# A nanobody against the loops and strand edges of LolA

The site on LolA, a gammaproteobacterial outer membrane lipoprotein carrier, poses a mixed chemical problem. A lysine and a serine sit on a loop among leucines, and a second loop presents proline and phenylalanine near strands bearing valine and glutamate. A binder has to accommodate charge, hydrogen bonding and nonpolar surface within a small area.

Target sequence: MAALSLALLAMSLAKPAPCGQFEQQKMLPGLSKPLVSPGRYGLRDGALVWHSLSPFESTLIIKGSGLYQQLPGQEPVQLASADNPLVASLASLLPAVIQGDQAALETHFVVSQEAAGLRLVPKDALLKAALEAIDVEGQPPALIRMLEPQGGQTLIQLTPGTCQ

Starting nanobody: EVQLVESGGGTVQPGGSLRLSCEVSGTSLYELMMGWDRQAPGKQRELVATIDSGGIIRYADSVKGRFAISRDKDKNTVYLEMNNLKPEDTAVYYCDVILFDDEGDTVFESWGQGTQVTVSS

In silico complex, binder last:
């Protein structure tokens, strides 16, 4: 069957994780306008690099279980806390969605198929306090919508492209 | 505390120009976005233009090509150059800022008191 041949080929072709551009829109409660963050993403040396250009330039690096931030001209600093549950959710989620790693997603989320794509609902009570649901649309993923219990919302549009 | 000082409004004839300015002051504040909203009588407040701390600019379609937003980073001041003004540009223009308060570790939005722009023949 062609699936077996594709699986063997995919093992040699499934090396670098996808790269591309993103546009993140974060609507915080109390603001009349979203904070818009365009940027680029990609896998480099086993890490997901998430480089935002605005409101100020910064790089989020997700490597293993570690979450790091690098500002221009500085060394990466490990983020000491998960007191920003949205950032922590992106850290655990983004690599799995971008790589199409459903097993990784199912570690922390109940994954269900919907007409437009996948719906992810947190399993863990701590994560549920920060994150109501995540919708992922497109193959490959093109839109990620994260919903917070207090009404905050984050939309991430992904445009696949070359690694730079 | 944050203070927004707006200036530059007034009355002009159609086709005229005005320049609005808004100076933002306060301690331990970082501006994430600065810009202008406007509200005409009987209408909802609408976005006119924004510029974020990274320099990315956005305009409402109705003003694109006629208005220009800019900022002076040293003075923490945002400007709106309004050219080829039309009667439909008549509104109260509000300076709008989204700020990060380093001491409170919070993000909040603040508007100025507004300045009247009137375009009439």
């Amino acid at each position: 069957m062609a699936a077996l041949s594709l699986a063997l080929l995919a093992m040699s072709l499934a090396k670098p994780a996808p790269c591309g551009q993103f546009e993140q829109q974060k609507m915080l409660p109390g603001l009349s306008k979203p904070l818009v963050s365009p940027g680029r993403y990609g896998l480099r040396d086993g890490a997901l690099v998430w480089h935002s250009l605005s409101p100020f330039e910064s790089t989020l690096i997700i490597k293993g279980s570690g979450l790091y931030q690098q500002l221009p001209g500085q060394e990466p600093v490990q983020l000491a806390s998960a007191d920003n549950p949205l950032v922590a959710s992106l850290a655990s989620l983004l690599p799995a969605v971008i790589q199409g790693d459903q097993a990784a997603l199912e570690t922390h989320f109940v994954v269900s198929q919907e007409a437009a794509g996948l719906r992810l609902v947190p399993k863990d009570a701590l994560l549920k306090a920060a994150l109501e649901a995540i919708d992922v649309e497109g193959q490959p993923p093109a839109l990620i919508r994260m919903l917070e219990p207090q009404g905050g919302q984050t939309l991430i549009q992904l445009t696949p492209g070359t690694c730079q | 505390e944050v203070q927004l000082v707006e200036s530059g409004g007034g009355t002009v004839q159609p086709g005229g120009s005005l320049r609005l300015s808004c100076e933002v002051s306060g301690t331990s504040l970082y501006e994430l976005m600065m810009g202008w909203d406007r509200q005409a009588p009987g209408k909802q407040r609408e976005l006119v233009a924004t510029i974020d701390s990274g320099g990315i600019i956005r305009y409402a379609d109705s003003v694109k090509g006629r208005f220009a937003i800019s900022r002076d980073k040293d003075k923490n001041t945002v400007y709106l150059e309004m050219n080829n003004l039309k009667p439909e540009d008549t509104a109260v223009y509000y300076c709008d800022v989204i700020l990060f308060d380093d001491e409170g570790d919070t993000v909040f939005e603040s508007w100025g008191q507004g300045t009247q722009v009137t375009v009439s023949s």

Every structure and binding outcome described here is computed, not measured. Numbering runs sequentially along each chain, without an antibody scheme. Changes are always in the nanobody, and each variant is built on the baseline, the best design so far.

## CDR1 and the target's leucines

The first variant, L29S/E31I, changes CDR1 residues that have no steady contact with the target. It is predicted to bind better and becomes the baseline. Neither new side chain makes steady contact, but the nanobody's Y30 now packs against target F56. Any benefit is probably indirect, perhaps through loop shape.

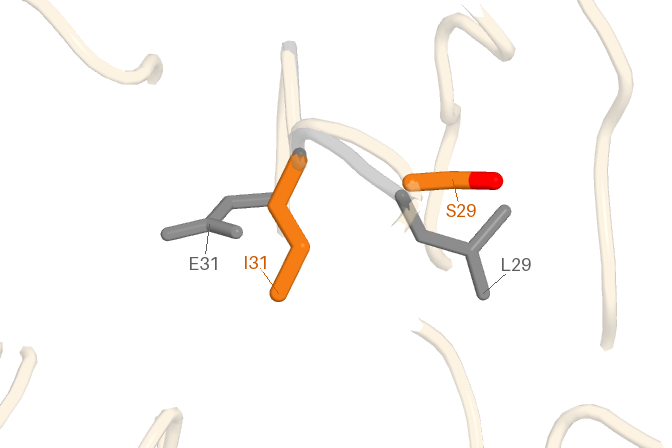
L29S/E31I, with old side chains gray and new ones orange; target residues, blue in these close-ups, are too distant to be drawn. Here and below, any dashes link polar atoms that lie close in one sampled model; the description keeps to bonds found in a majority of the models.

In CDR3, I98N/V107S replaces an isoleucine resting on target L31 and L35 and a valine resting on target L28 and L31. The model finds this variant far less likely to bind. S107 keeps its contacts and hydrogen-bonds to the backbone of target P29, but N98 misses target L35, and packing by the nanobody's L32 and T50 thins. Polar side chains probably cover these leucines poorly.

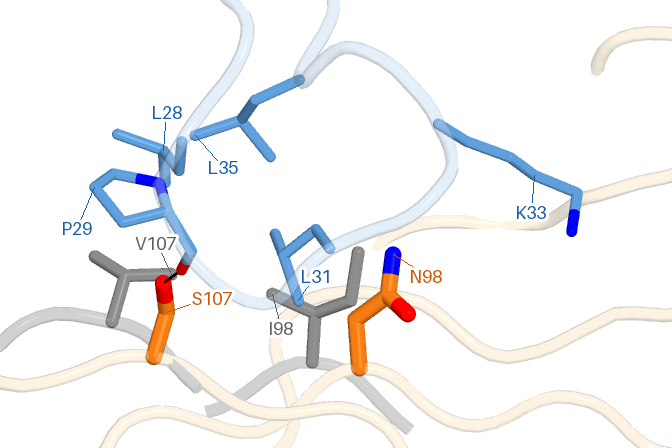
I98N/V107S with target L28, P29, L31 and L35.

## CDR2 and the target's strands

S28D/I56L pairs a CDR1 position lacking steady contact with a CDR2 isoleucine that packs on target P38. It is expected to enhance affinity, and both changes are carried forward. L56 reaches target V36 as well as P38, while D28 makes no steady contact. The nanobody's D52 gains packing on target P55, though Y30 and L32 lose some. Leucine's reach may explain the gain, but its effect is not isolated.

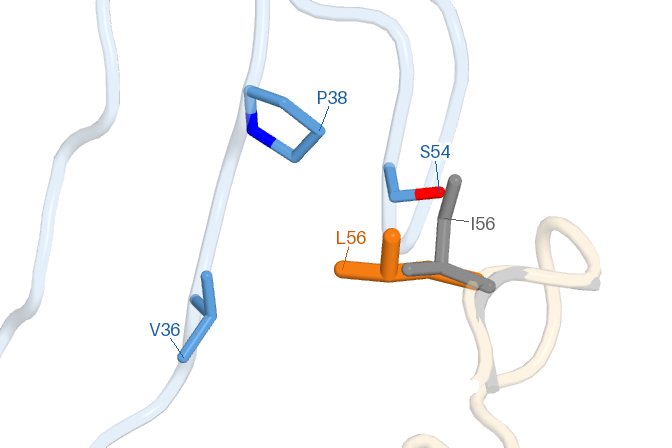
I56L with target V36, P38 and S54.

L56V/I98L alters the leucine on target V36 and P38 and the isoleucine on target L31 and L35. Predicted binding is worse. V56 loses target V36, and L98 loses target L35. The nanobody also gives up G54's backbone bond to target P55 and E109's salt bridge to target K33. Both replacements are nonpolar, which suggests that shape matters too.

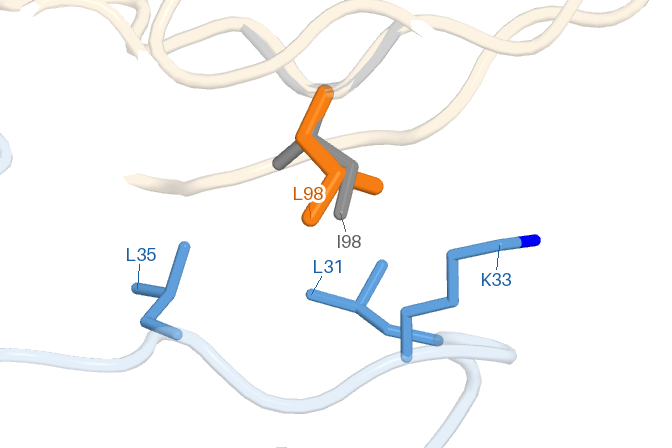
I98L with target L31, K33 and L35.

G54H/L56F puts rings in place of the glycine whose backbone bonds to target P55 and the leucine on target V36 and P38. This is expected to reduce affinity. H54 packs on target L53 and S54 and bonds to the L53 backbone, but the P55 bond is gone, and F56 keeps only target P38. The new contacts apparently do not repay the lost ones.

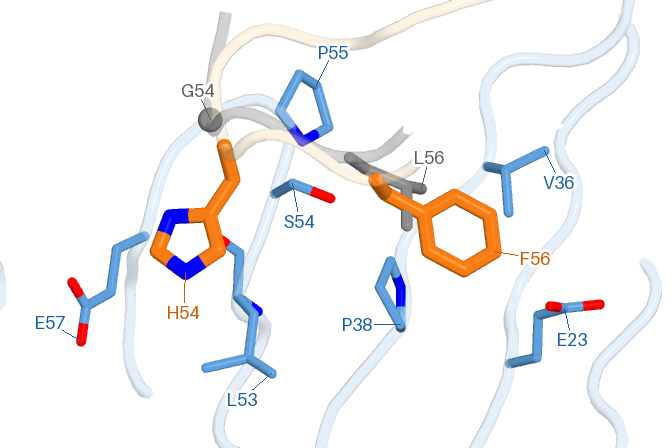
G54H/L56F with target V36, P38, L53, S54 and P55.

## The lysine loop and its flanks

M33Q/V107P changes a methionine lying against target K33 and the valine on target L28 and L31. Predicted binding is about the same, so the baseline stays. Q33 only grazes target K33 and P34, and P107 keeps target L28. Added packing elsewhere, including the nanobody's F100 on target F56, may offset the losses.

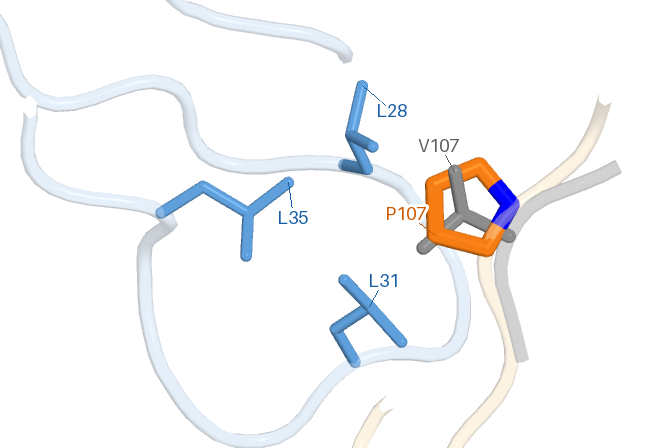
V107P with target L28, L31 and L35.

T50E/E109I replaces a threonine packed against target K33 and a glutamate that forms a salt bridge with K33 and hydrogen-bonds to target S32, backbone included. By the model, binding becomes far less likely. No reliable complex emerges, so contacts cannot be read. Isoleucine cannot supply glutamate's polar bonds, and E50 may crowd the lysine.

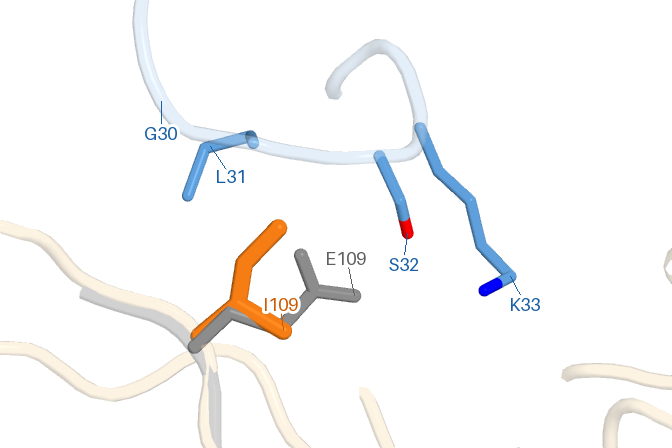
E109I laid onto the baseline's pose, with target G30, L31, S32 and K33.

L32F/R58T changes the leucine touching target L35 and F56 and the arginine paired with target E23. The variant is predicted to bind worse. F32 trades target L35 for P55, T58 has no steady contact, and the nanobody's M33 and V107 lose packing. Either the missing salt bridge or the bulkier ring could be responsible.

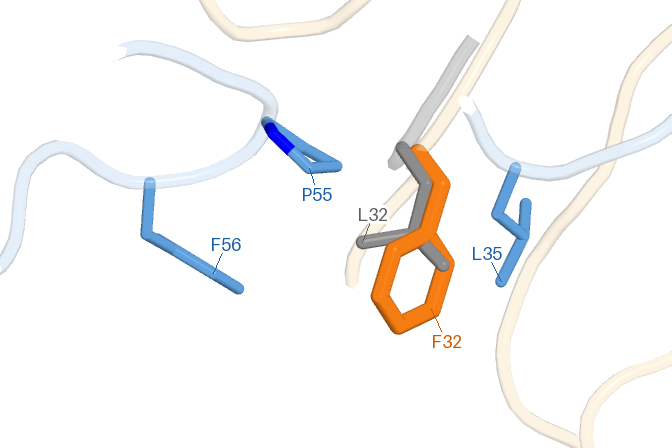
L32F with target L35, P55 and F56.

In D52S/I98L, the outgoing aspartate bonds to target S54 and packs on P55, while the isoleucine covers target L31 and L35. A large reduction in affinity is expected. S52 retains the hydrogen bond but not the packing. As in the earlier I98L variant, contact with target L35 and the salt bridge from the nanobody's E109 both disappear, which casts suspicion on leucine here.

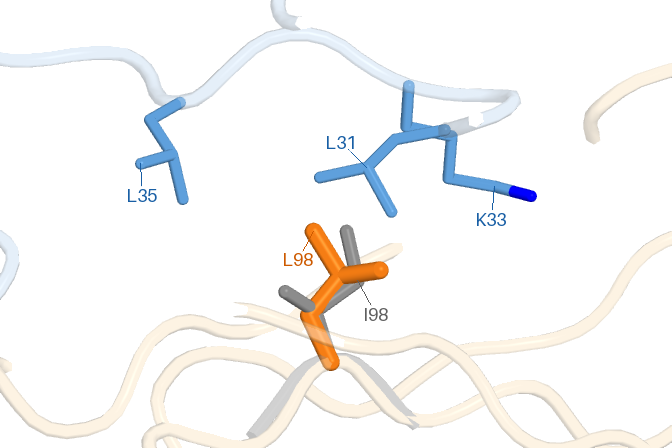
I98L with target L31, K33 and L35.

G54Y/D96E changes the glycine bonded to target P55 and an aspartate paired with target K33. The model rates it less likely to bind. Y54 packs on target L53 and S54 without the backbone bond. E96 keeps the salt bridge and adds a bond to target S32, but the nanobody's E109 loses its own bridge. The longer acid may displace its neighbor from the lysine.

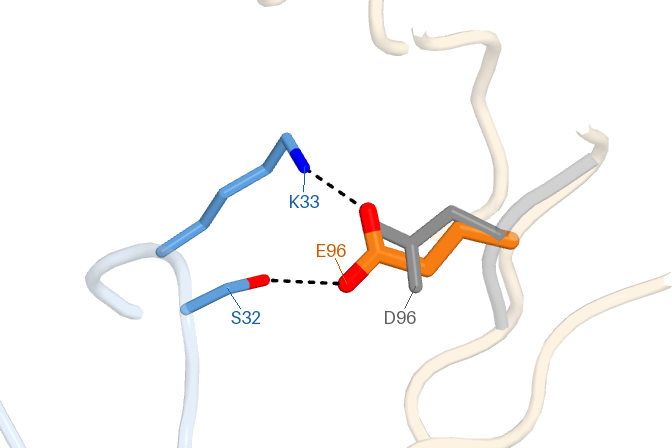
D96E with target S32 and K33.

L32K/D96V replaces the leucine on target L35 and F56 and the aspartate paired with target K33. Predicted binding is far worse, and the model cannot place the nanobody with confidence. Plausibly both changes clash with their surroundings, putting a charge against nonpolar surface and a nonpolar group against a charge.

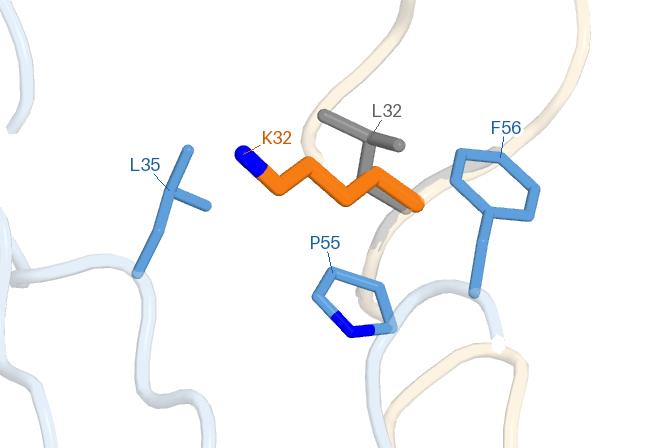
L32K laid onto the baseline's pose, with target L35, P55 and F56.

G54D/L56W returns to the glycine bonded to target P55 and the leucine on target V36 and P38. It is expected to reduce affinity sharply. D54 touches target P55 but bonds to the backbone of E57 instead. W56 spreads over target P38, L53 and S54, missing V36. An acid near target E57 and a very large ring may both fit badly.

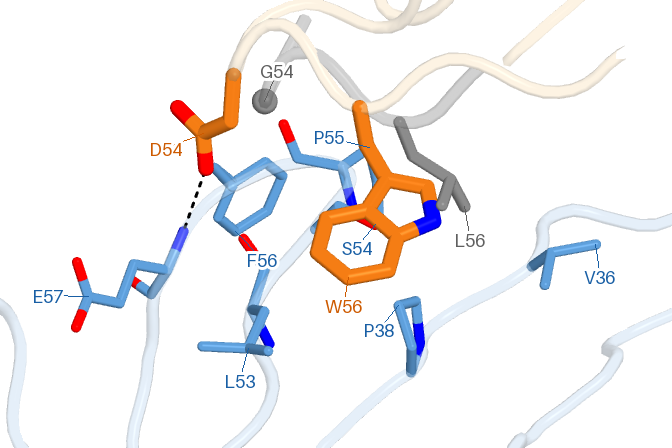
G54D/L56W with target V36, P38, L53, S54, P55 and E57.

D96S/E109G removes acids that each pair with target K33, with E109 also holding target S32. This variant is far less likely to bind, by the model. It yields no dependable arrangement of the chains, consistent with the lysine needing several acidic partners.

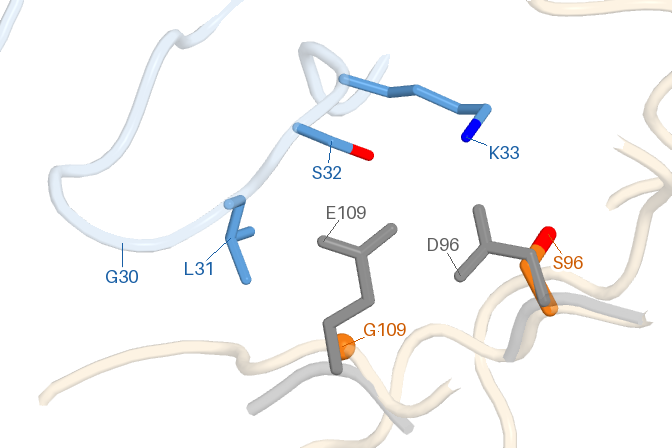
D96S/E109G laid onto the baseline's pose, with target L31, S32 and K33.

G54D/I98T alters the glycine bonded to target P55 and the isoleucine on target L31 and L35. It is predicted to bind far worse. The placement is too uncertain to show contacts, though the result agrees with earlier replacements at both positions.

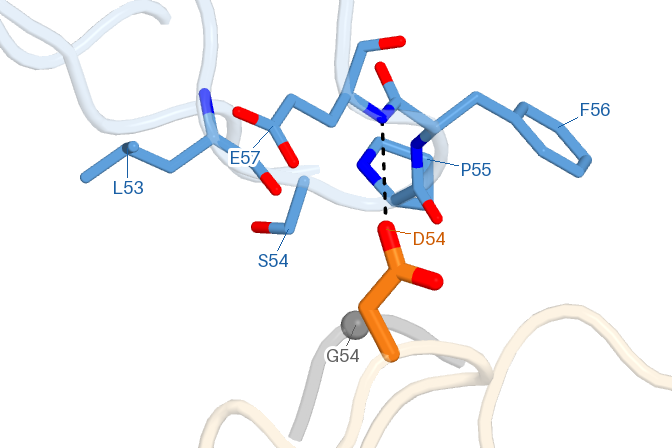
G54D with target L53, S54, P55, F56 and E57.

## CDR2 and CDR3 at the rim

L56Y/F100L changes the leucine on target V36 and P38 and a CDR3 phenylalanine with no steady contact. The model finds it more likely to bind, making it the new baseline. Y56 keeps both packing partners and hydrogen-bonds to target E23, while the nanobody's R58 now rests on V36 instead of pairing with E23. L100 makes no steady contact. Tyrosine's hydroxyl may explain the contrast with phenylalanine, although the accompanying changes differ.

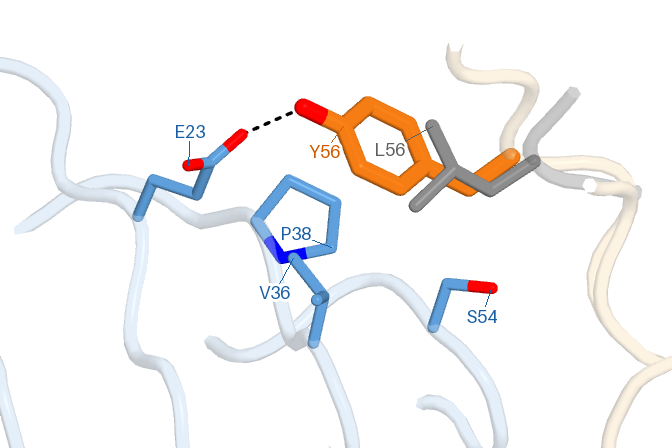
L56Y with target E23, V36, P38 and S54.

D52K/R58F replaces the aspartate on target S54 and P55 and the arginine on target V36. Affinity is expected to fall steeply. K52 abandons that loop for target V36, and F58 has no steady contact. The nanobody's Y56 loses target V36, and I98 loses target L35, suggesting a disturbance across the interface.

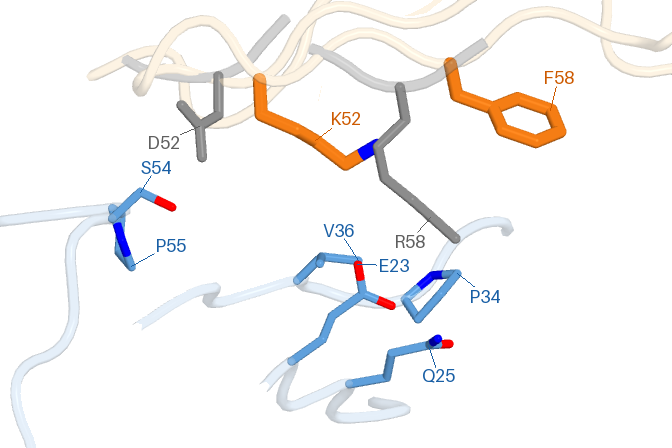
D52K/R58F with target E23, V36, S54 and P55.

S53Y/Y56S changes a serine bonded to the backbone of target P55 and the tyrosine spanning target E23, V36 and P38. The prediction is for worse binding. Y53 packs on target P55 and F56 but loses the hydrogen bond, and S56 only brushes target P38 and S54. Serine is probably too short to do the tyrosine's job.

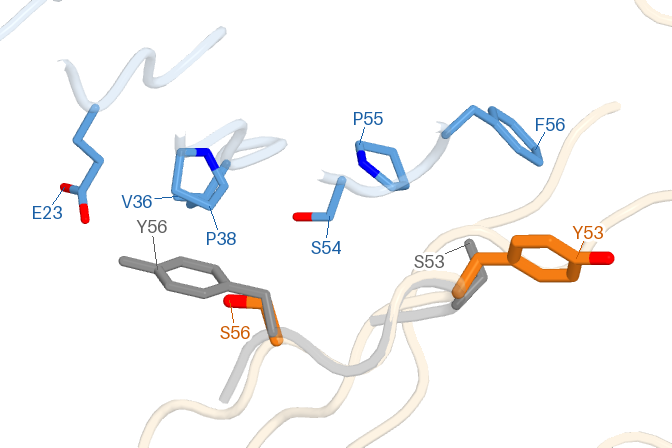
S53Y/Y56S with target E23, V36, P38, S54, P55 and F56.

G55H/E109Y replaces a glycine that just skims target S54 and the glutamate holding target S32 and K33. Binding is far less likely, by the model, and no trustworthy complex forms. Losing the acid is a plausible cause, as in the other E109 variants, though histidine could also strain the CDR2 turn.

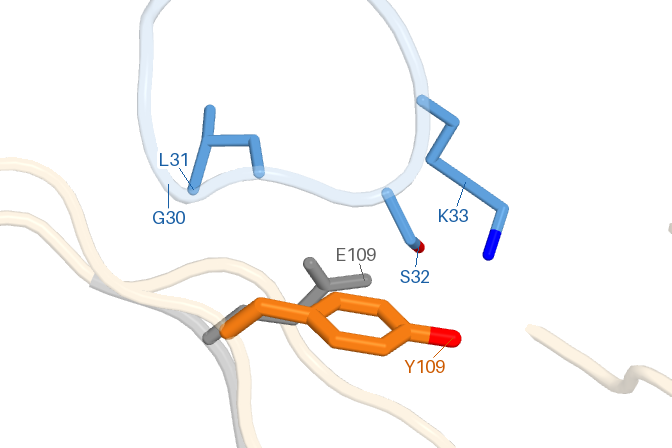
E109Y laid onto the baseline's pose, with target G30, L31, S32 and K33.

## What this target wants

The best design carries S28D/L29S/E31I/I56Y/F100L. It is predicted to bind far better than the starting nanobody, and its interface is modelled with confidence.

Final nanobody: EVQLVESGGGTVQPGGSLRLSCEVSGTDSYILMMGWDRQAPGKQRELVATIDSGGYIRYADSVKGRFAISRDKDKNTVYLEMNNLKPEDTAVYYCDVILLDDEGDTVFESWGQGTQVTVSS

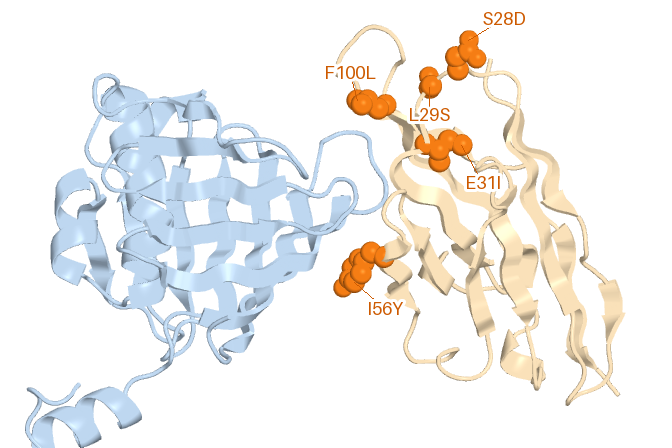
The whole final complex, with the target pale blue, the nanobody pale orange and side chains that differ from the start as orange spheres.

The predictions favor an acidic pocket for target K33, formed by the nanobody's D37, D96 and E109 and lined by L47 and T50, with E109 and W111 also holding target S32. Beside it, they favor nonpolar cover: I98 on target L31 and L35, and L32 near target F56. Nanobody positions 33 and 107 appear more tolerant.

In CDR2, the predictions favor D52, S53 and G54 for hydrogen bonding to target S54 and P55. Position 56 does best with a side chain that spans target V36 and P38, preferably tyrosine, which also reaches E23, with R58 kept alongside.

The changes to avoid, by these predictions, are removing the lysine's acidic partners, replacing I98 even with leucine, and adding a side chain at position 54. Extra contacts alone are a poor guide, since the nanobody's Y30 meets target F56 in better and worse variants alike. All changes were tested in pairs, so each preference is an inference.